Scientist: The target is chorismate mutase from Halioglobus, possibly just one domain of it, and the binder is a 75-residue minibinder.

Target sequence: MKLLSIIVFSLLLPLHASADELPRNLFESINERLHYMEDVALFKAVNYLPIENVQREEVVIEQSKRAAFERGLNPQSIESFFRVQIGIAKAIQFRYRADLLSEPVPKEPVDLNDVIRPELLRLGDEIVSRISDYLTRHGSFDQVPFTEFEAIITVRYVTAAEKQRLFEALKEVEPL

Starting design: MRRAYEYSPEMFRAAALFADAWFDLNEGDDDPGSPEGIEEYFELLDEFLEAYENGKGPDPREQLERYMEAVRERR

The predicted pose of the binder on its target:
């Protein structure tokens, strides 16, 4: 009787430790990937490159779907999430590029191909891995408050509405 | 097929360099965003990364140049 009561009480205690079960590392990876978008935009501005490259964007989407499938995630649900993330990434780049017209930055850009794109690939894979890890342990993002996500996404040029849209797309990622 | 989550930092660099070279090769002549283009992209990427890993050269850029020359010769 006493041992069963202790076990039941111990199982309830983890439910009160919700802060330790939040996917903060995932949110940090999303923020870090978005944080590169100013460096991308600066490089593109200096080299007279367009911000939008639909063909490369489709390859990024397919890479995320491959990574998702390999980790037991529904590829279409990951596609929806990455399309929102790419849209926000482009919005950051357009907004920063507009500011560069009036406030030039006196620095050489970090190399897009040698430095930035390898990191974007790594972070994209890390994001998918961390989504899979969280869903494996917790089943869904339903217990994750938006306020915890919003607090970690601190990158410039992202609106509250865009953060909400990205968070809703994240919550719709599902297992195979 | 090569899983991205098994990549070292050097493999991610090699993959990024491959993507850039592949889009340069296909600039203006194909639709790399089509289903066929995407399938070719990943087939060639997987071949390149396997060859790079087996060769373990000091610079993936040099290995990529030799690989892309061989790809152009096949076309």
């Amino acid at each position: 009787m006493k041992l069963l009561s202790i076990i039941v009480f111990s199982l309830l205690l983890p439910l009160h430790a919700s802060a330790d079960e939040l996917p903060r590392n995932l949110f940090e990876s999303i923020n870090e990937r978005l944080h590169y978008m100013e460096d991308v935009a600066l490089f593109k501005a200096v080299n007279y490159l367009p911000i939008e490259n639909v063909q490369r964007e489709e390859v990024v989407i397919e890479q995320s779907k491959r990574a998702a499938f390999e980790r037991g995630l529904n590829p279409q649900s990951i596609e929806s999430f990455f399309r929102v993330q790419i849209g926000i990434a482009k919005a950051i780049q357009f907004r920063y590029r507009a500011d560069l017209l009036s406030e030039p930055v006196p620095k050489e850009p970090v190399d897009l191909n040698d430095v930035i794109r390898p990191e974007l690939l790594r972070l994209g894979d890390e994001i998918v891995s961390r989504i899979s890890d969280y869903l494996t342990r917790h089943g869904s993002f339903d217990q994750v408050p938006f306020t915890e996500f919003e607090a970690i996404i601190t990158v410039r040029y992202v609106t509250a509405a865009e953060k909400q849209r990205l968070f809703e797309a994240l919550k719709e990622v599902e297992p195979l | 097929m090569r899983r991205a989550y098994e990549y070292s930092p050097e493999m991610f660099r090699a993959a990024a360099l491959f993507a850039d070279a592949w889009f340069d090769l296909n600039e203006g002549d194909d639709d790399p965003g089509s289903p066929e283009g995407i399938e070719e992209y990943f087939e060639l990427l997987d071949e390149f990364l396997e060859a790079y890993e087996n060769g373990k050269g000091p610079d993936p850029r040099e290995q990529l140049e030799r690989y892309m020359e061989a790809v152009r010769e096949r076309r």

Where does the binder sit?

Colleague: On a mostly helical site spanning the target's Gln55 to Arg71 and Asn113 to Asp125. It is rich in charged side chains, with nonpolar ones such as Val59, Pro118 and Leu121 among them. All structures and binding changes here come from prediction, with nothing measured in a lab.

Scientist: What does the replacement R3L do?

Colleague: It ranks better than the start and is kept. In the binder's opening loop, leucine rests against the target's Glu70, as arginine did. Elsewhere, binder Arg13 and Glu39 gain salt bridges to target Asp114 and Arg66, so the benefit may be indirect.

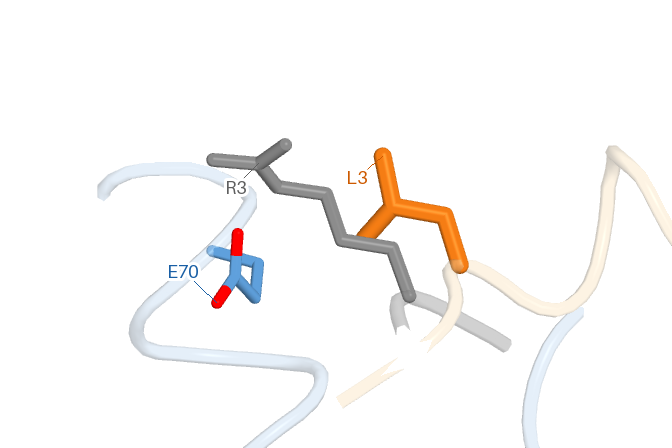
R3L beside target Glu70, with the old side chain gray, the new one orange and target residues blue. Dashes in these pictures mark polar contacts in a single prediction; the text goes by what most predictions agree on, which may be fewer bonds.

Scientist: And F12W, in the binder's first helix?

Colleague: The calculation favors it, so it carries forward. Phenylalanine lay against the target's Pro118, Leu121 and Arg122. Tryptophan keeps those contacts and also reaches Asp125, suggesting that the larger ring covers this patch more fully.

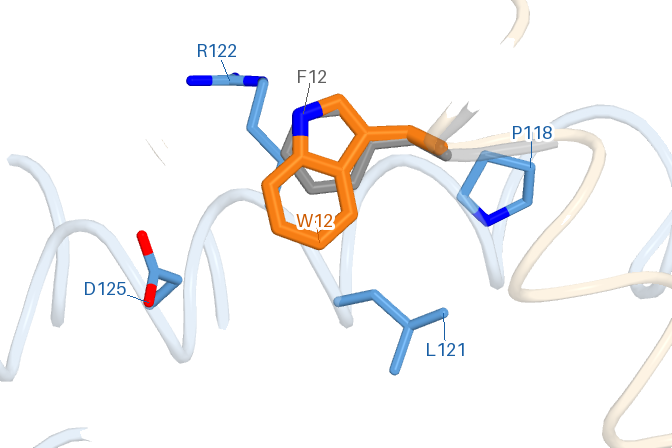
F12W with target Pro118, Leu121, Arg122 and Asp125.

Scientist: What about A4I, Y5S, A19E and P32V together?

Colleague: That mutant is predicted to stabilize the complex and becomes the best design so far. The old residues at 4, 5 and 19 only grazed the target. Now Ile4 packs against its Arg66 and Ala67, the backbone of Ile4 and Ser5 hydrogen-bonds to its Glu70, as does the serine hydroxyl, and Glu19 pairs with its Arg56. Val32 touches target Gln55, as proline did. No single replacement can claim the credit.

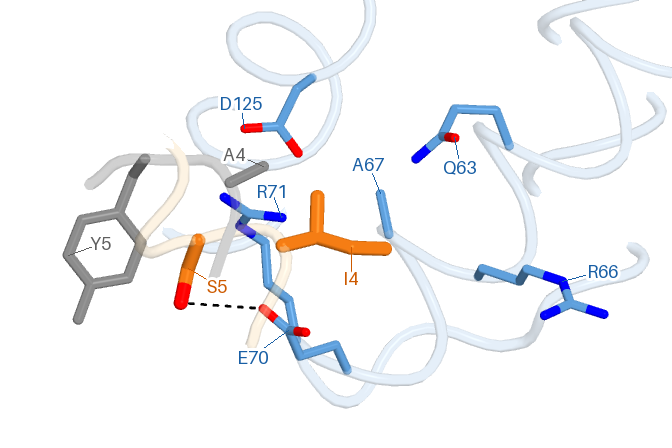
A4I and Y5S near target Arg66, Ala67 and Glu70.

Scientist: How does the combination of L17F, E19D, F23M and F42L fare?

Colleague: It ranks far worse, and no reliable binding arrangement emerges. It shortens the binder's salt-bridging Glu19 and removes the rings of Phe23, which covered target Gln55, Arg56 and Val59, and Phe42, which covered Val59, Glu62, Gln63 and Arg66. Leu17 was only marginally in contact. This mutant alone cannot assign the blame.

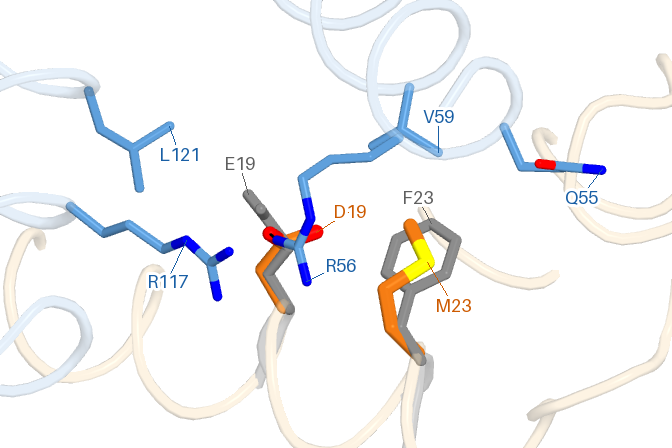
F23M and E19D near target Gln55, Arg56, Val59 and Arg117.

Scientist: What happens with F42Y, in the binder's second helix?

Colleague: The calculation disfavors it. Tyrosine keeps phenylalanine's packing and adds hydrogen bonding to the target backbone at Val59 and Gln63, while binder Ile4 loses target Ala67. Perhaps fitting a hydroxyl there costs more than the bonding returns.

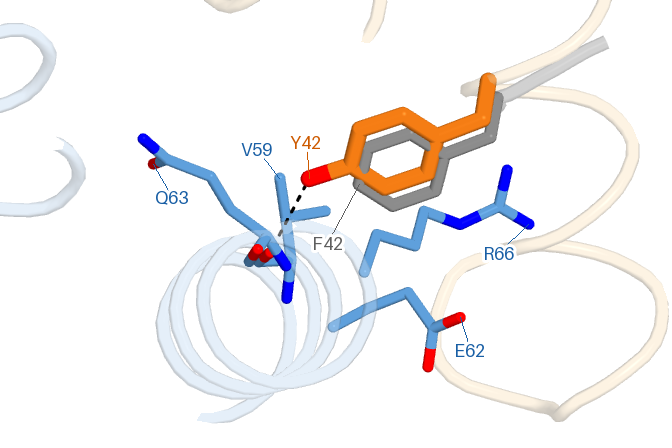
F42Y with target Val59, Glu62, Gln63 and Arg66.

Scientist: And F42L alone?

Colleague: It is predicted to destabilize the complex greatly. Leucine merely brushes the target's Gln63 and Arg66, giving up Val59 and Glu62, and binder Glu39 loses its salt bridge. A nonpolar side chain is apparently not enough without the ring's breadth.

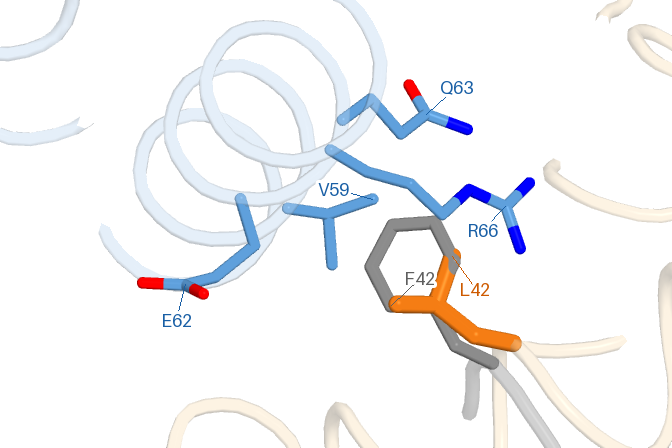
F42L against target Val59, Glu62, Gln63 and Arg66.

Scientist: What does E39D do, in the same helix?

Colleague: This mutant ranks worse. Glutamate paired with the target's Arg66, whereas aspartate, one carbon shorter, makes no lasting contact. Binder Asp46 picks up Arg66 instead, which seems not to compensate here.

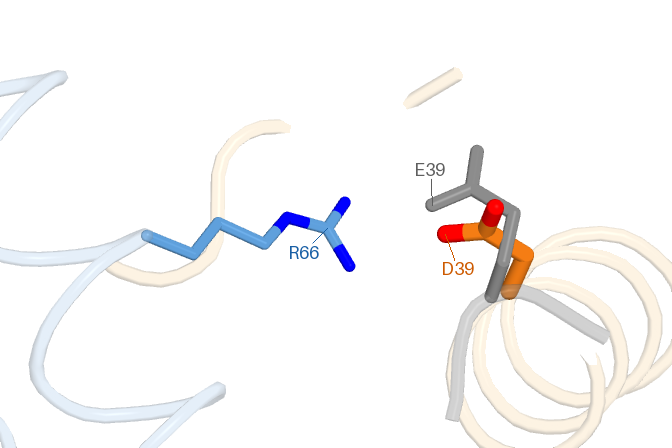
E39D near target Arg66.

Scientist: Suppose I38F is combined with F42L?

Colleague: The pair is strongly disfavored, and the binder cannot be placed with confidence. Its Ile38 had nestled against target Glu58, Val59 and Glu62. The new ring does not make up for the one removed, but since F42L is so costly alone, we cannot judge I38F separately.

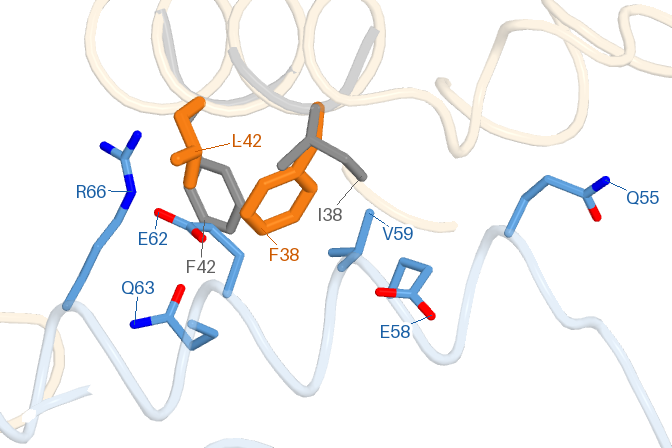
I38F and F42L laid onto the earlier design's pose, near target Glu58, Val59, Glu62 and Arg66.

Scientist: How about L3E with F23Q?

Colleague: Together they rank far worse. Glu3 hardly meets the target's Glu70, where leucine packed, and Gln23 only skims Asn53, Gln55 and Arg56, losing the ring's contact with Val59. Like-charge repulsion at position 3 and lost packing at 23 are both plausible causes.

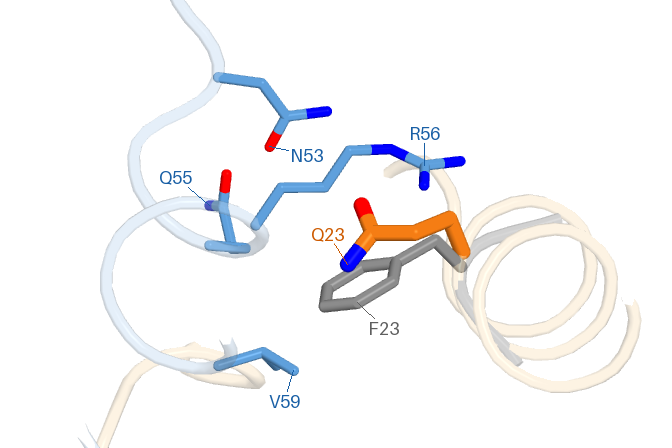
F23Q with target Asn53, Gln55, Arg56 and Val59.

Scientist: And A15S with L44F?

Colleague: The calculation favors this pair, and both are kept. Their own contacts don't explain it: binder position 15 still just grazes target Leu121, and 44 has no steady contact before or after. Elsewhere, the backbone of binder Asp30 gains a hydrogen bond to target Gln55. Binder Asp46 also takes over target Arg66 from Glu39, so that swap alone may not explain the E39D result.

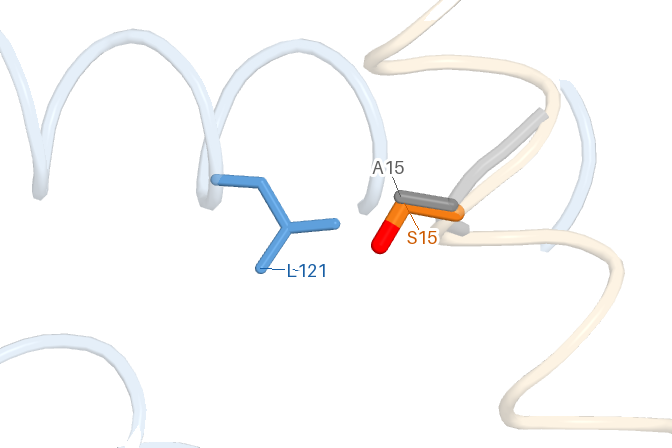
A15S beside target Leu121.

Scientist: What about Y41L?

Colleague: It ranks far below the best design so far, with no dependable model of the complex. The binder's Tyr41 leaned on target Val59. Its ring may help enclose that valine or brace the neighboring binder side chains.

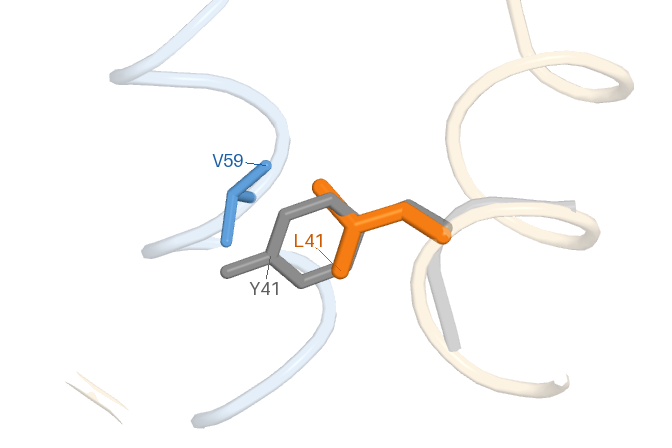
Y41L laid onto the earlier design's pose, beside target Val59.

Scientist: What does A16G do, in the binder's first helix?

Colleague: It is predicted to destabilize the complex. Alanine's methyl group fitted against the target's Arg117 and Pro118, and glycine makes only glancing contact. It probably leaves a gap, and glycine also tends to weaken helices.

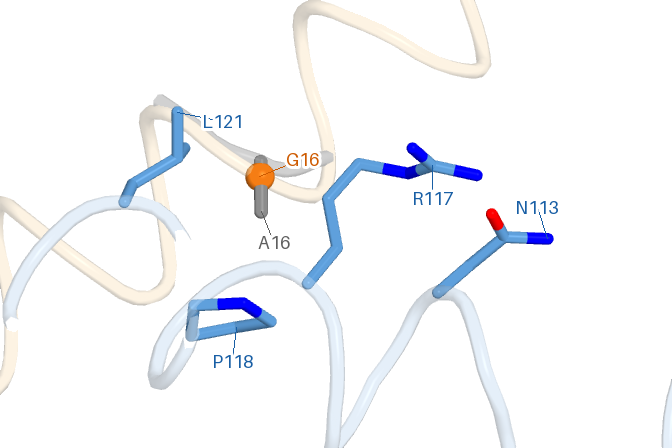
A16G with target Asn113, Arg117, Pro118 and Leu121.

Scientist: And L17E, next door?

Colleague: That replacement is disfavored. Leucine lightly touched the target's Asn113 and Asp114, while glutamate holds no steady contact, and binder Arg13 loses its salt bridge to Asp114. The new acid may repel Asp114 or draw Arg13 away.

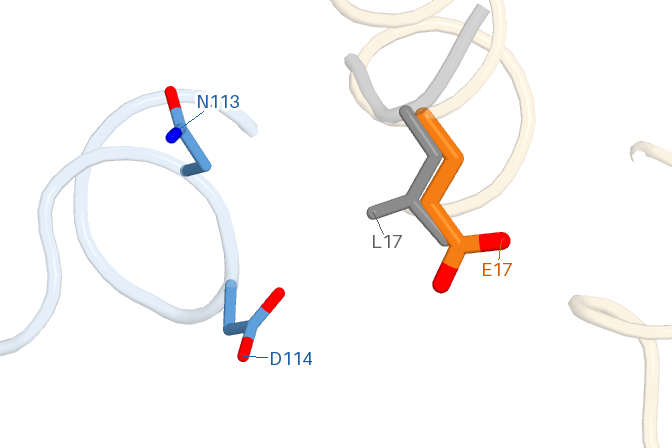
L17E near target Asn113 and Asp114.

Scientist: How does D30S fare, in the loop after that helix?

Colleague: It ranks worse. The backbone hydrogen bond from binder Asp30 to target Gln55 fades to a faint touch with serine. Aspartate may help hold the loop in a shape that offers that bond.

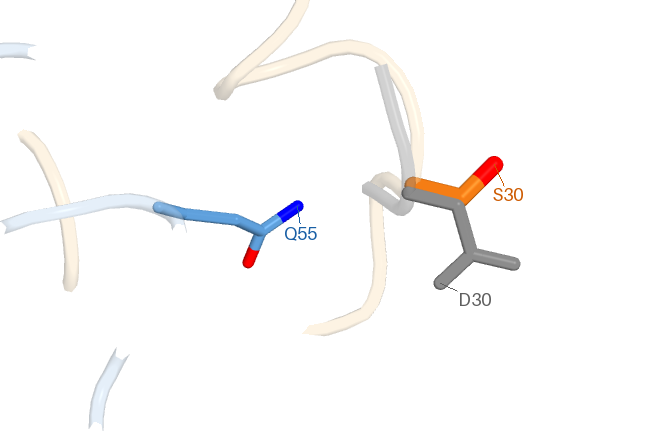
D30S beside target Gln55.

Scientist: What about I4L?

Colleague: The ranking is essentially unchanged, so isoleucine stays. Leucine preserves the packing on target Arg66 and Ala67 and the backbone bond to Glu70. It adds packing on Glu70, while binder Ser5 loses its side-chain bond there. Either branched shape seems to fit.

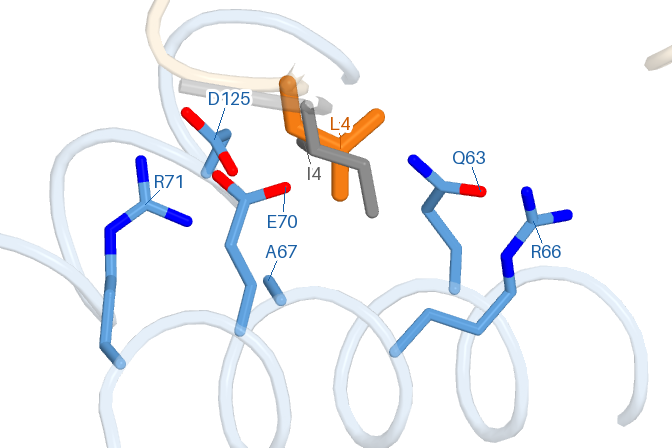
I4L near target Arg66, Ala67 and Glu70.

Scientist: And S15E with E19K?

Colleague: The calculation disfavors them. Glu15 packs on the target's Leu121, which serine hardly reached, but Lys19 only lies against Arg56, where glutamate had salt bridges to Arg56 and Arg117. The binder's opening loop also loses packing. A positive charge between arginines is the likely problem, though the two replacements are not separated.

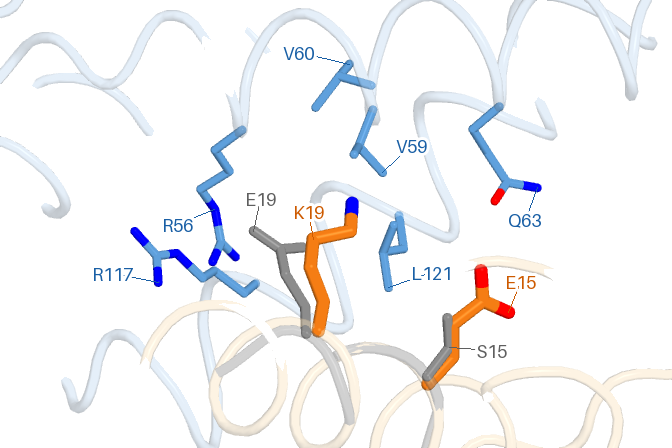
E19K and S15E near target Arg56, Arg117 and Leu121.

Scientist: Which design is best overall?

Colleague: The one carrying R3L, A4I, Y5S, F12W, A15S, A19E, P32V and L44F. It ranks far better than the start, and its interface is predicted with confidence.

Final design: MRLISEYSPEMWRASALFEDAWFDLNEGDDDVGSPEGIEEYFEFLDEFLEAYENGKGPDPREQLERYMEAVRERR

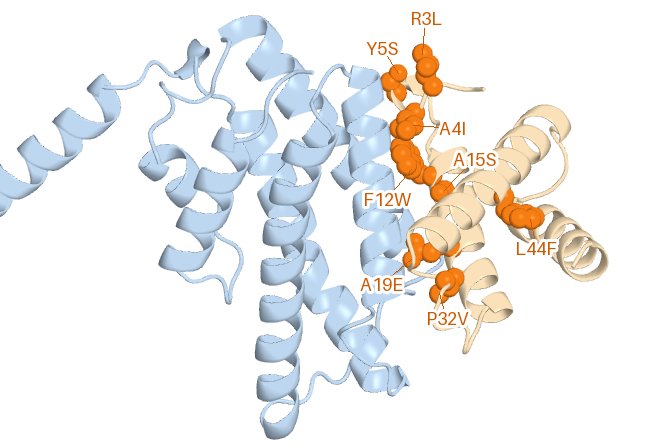
The final complex, with the target pale blue, the binder pale orange and side chains that differ from the start as orange spheres.

Scientist: So what does this target want from a binder?

Colleague: The predictions favor aromatic rings around the target's Val59, most clearly the binder's Phe42 and Tyr41 and probably Phe23, with Ile38 alongside. On the other patch, they favor tryptophan at binder position 12, over target Leu121 and Arg122, and alanine at 16, against Arg117 and Pro118.

The best model also matches charges: binder Glu19, Asp20 and Asp46 face target Arg56, Arg117 and Arg66, while binder Arg13 and Arg61 meet target Asp114. Binder Leu3, a branched nonpolar residue at 4 and Ser5 settle around target Glu70, and Asp30 offers its backbone to target Gln55.

In the binder, the calculation argues against leucine at 41 or 42, tyrosine at 42, glycine at 16, glutamate at 17, serine at 30, aspartate at 39 and, less certainly, lysine at 19.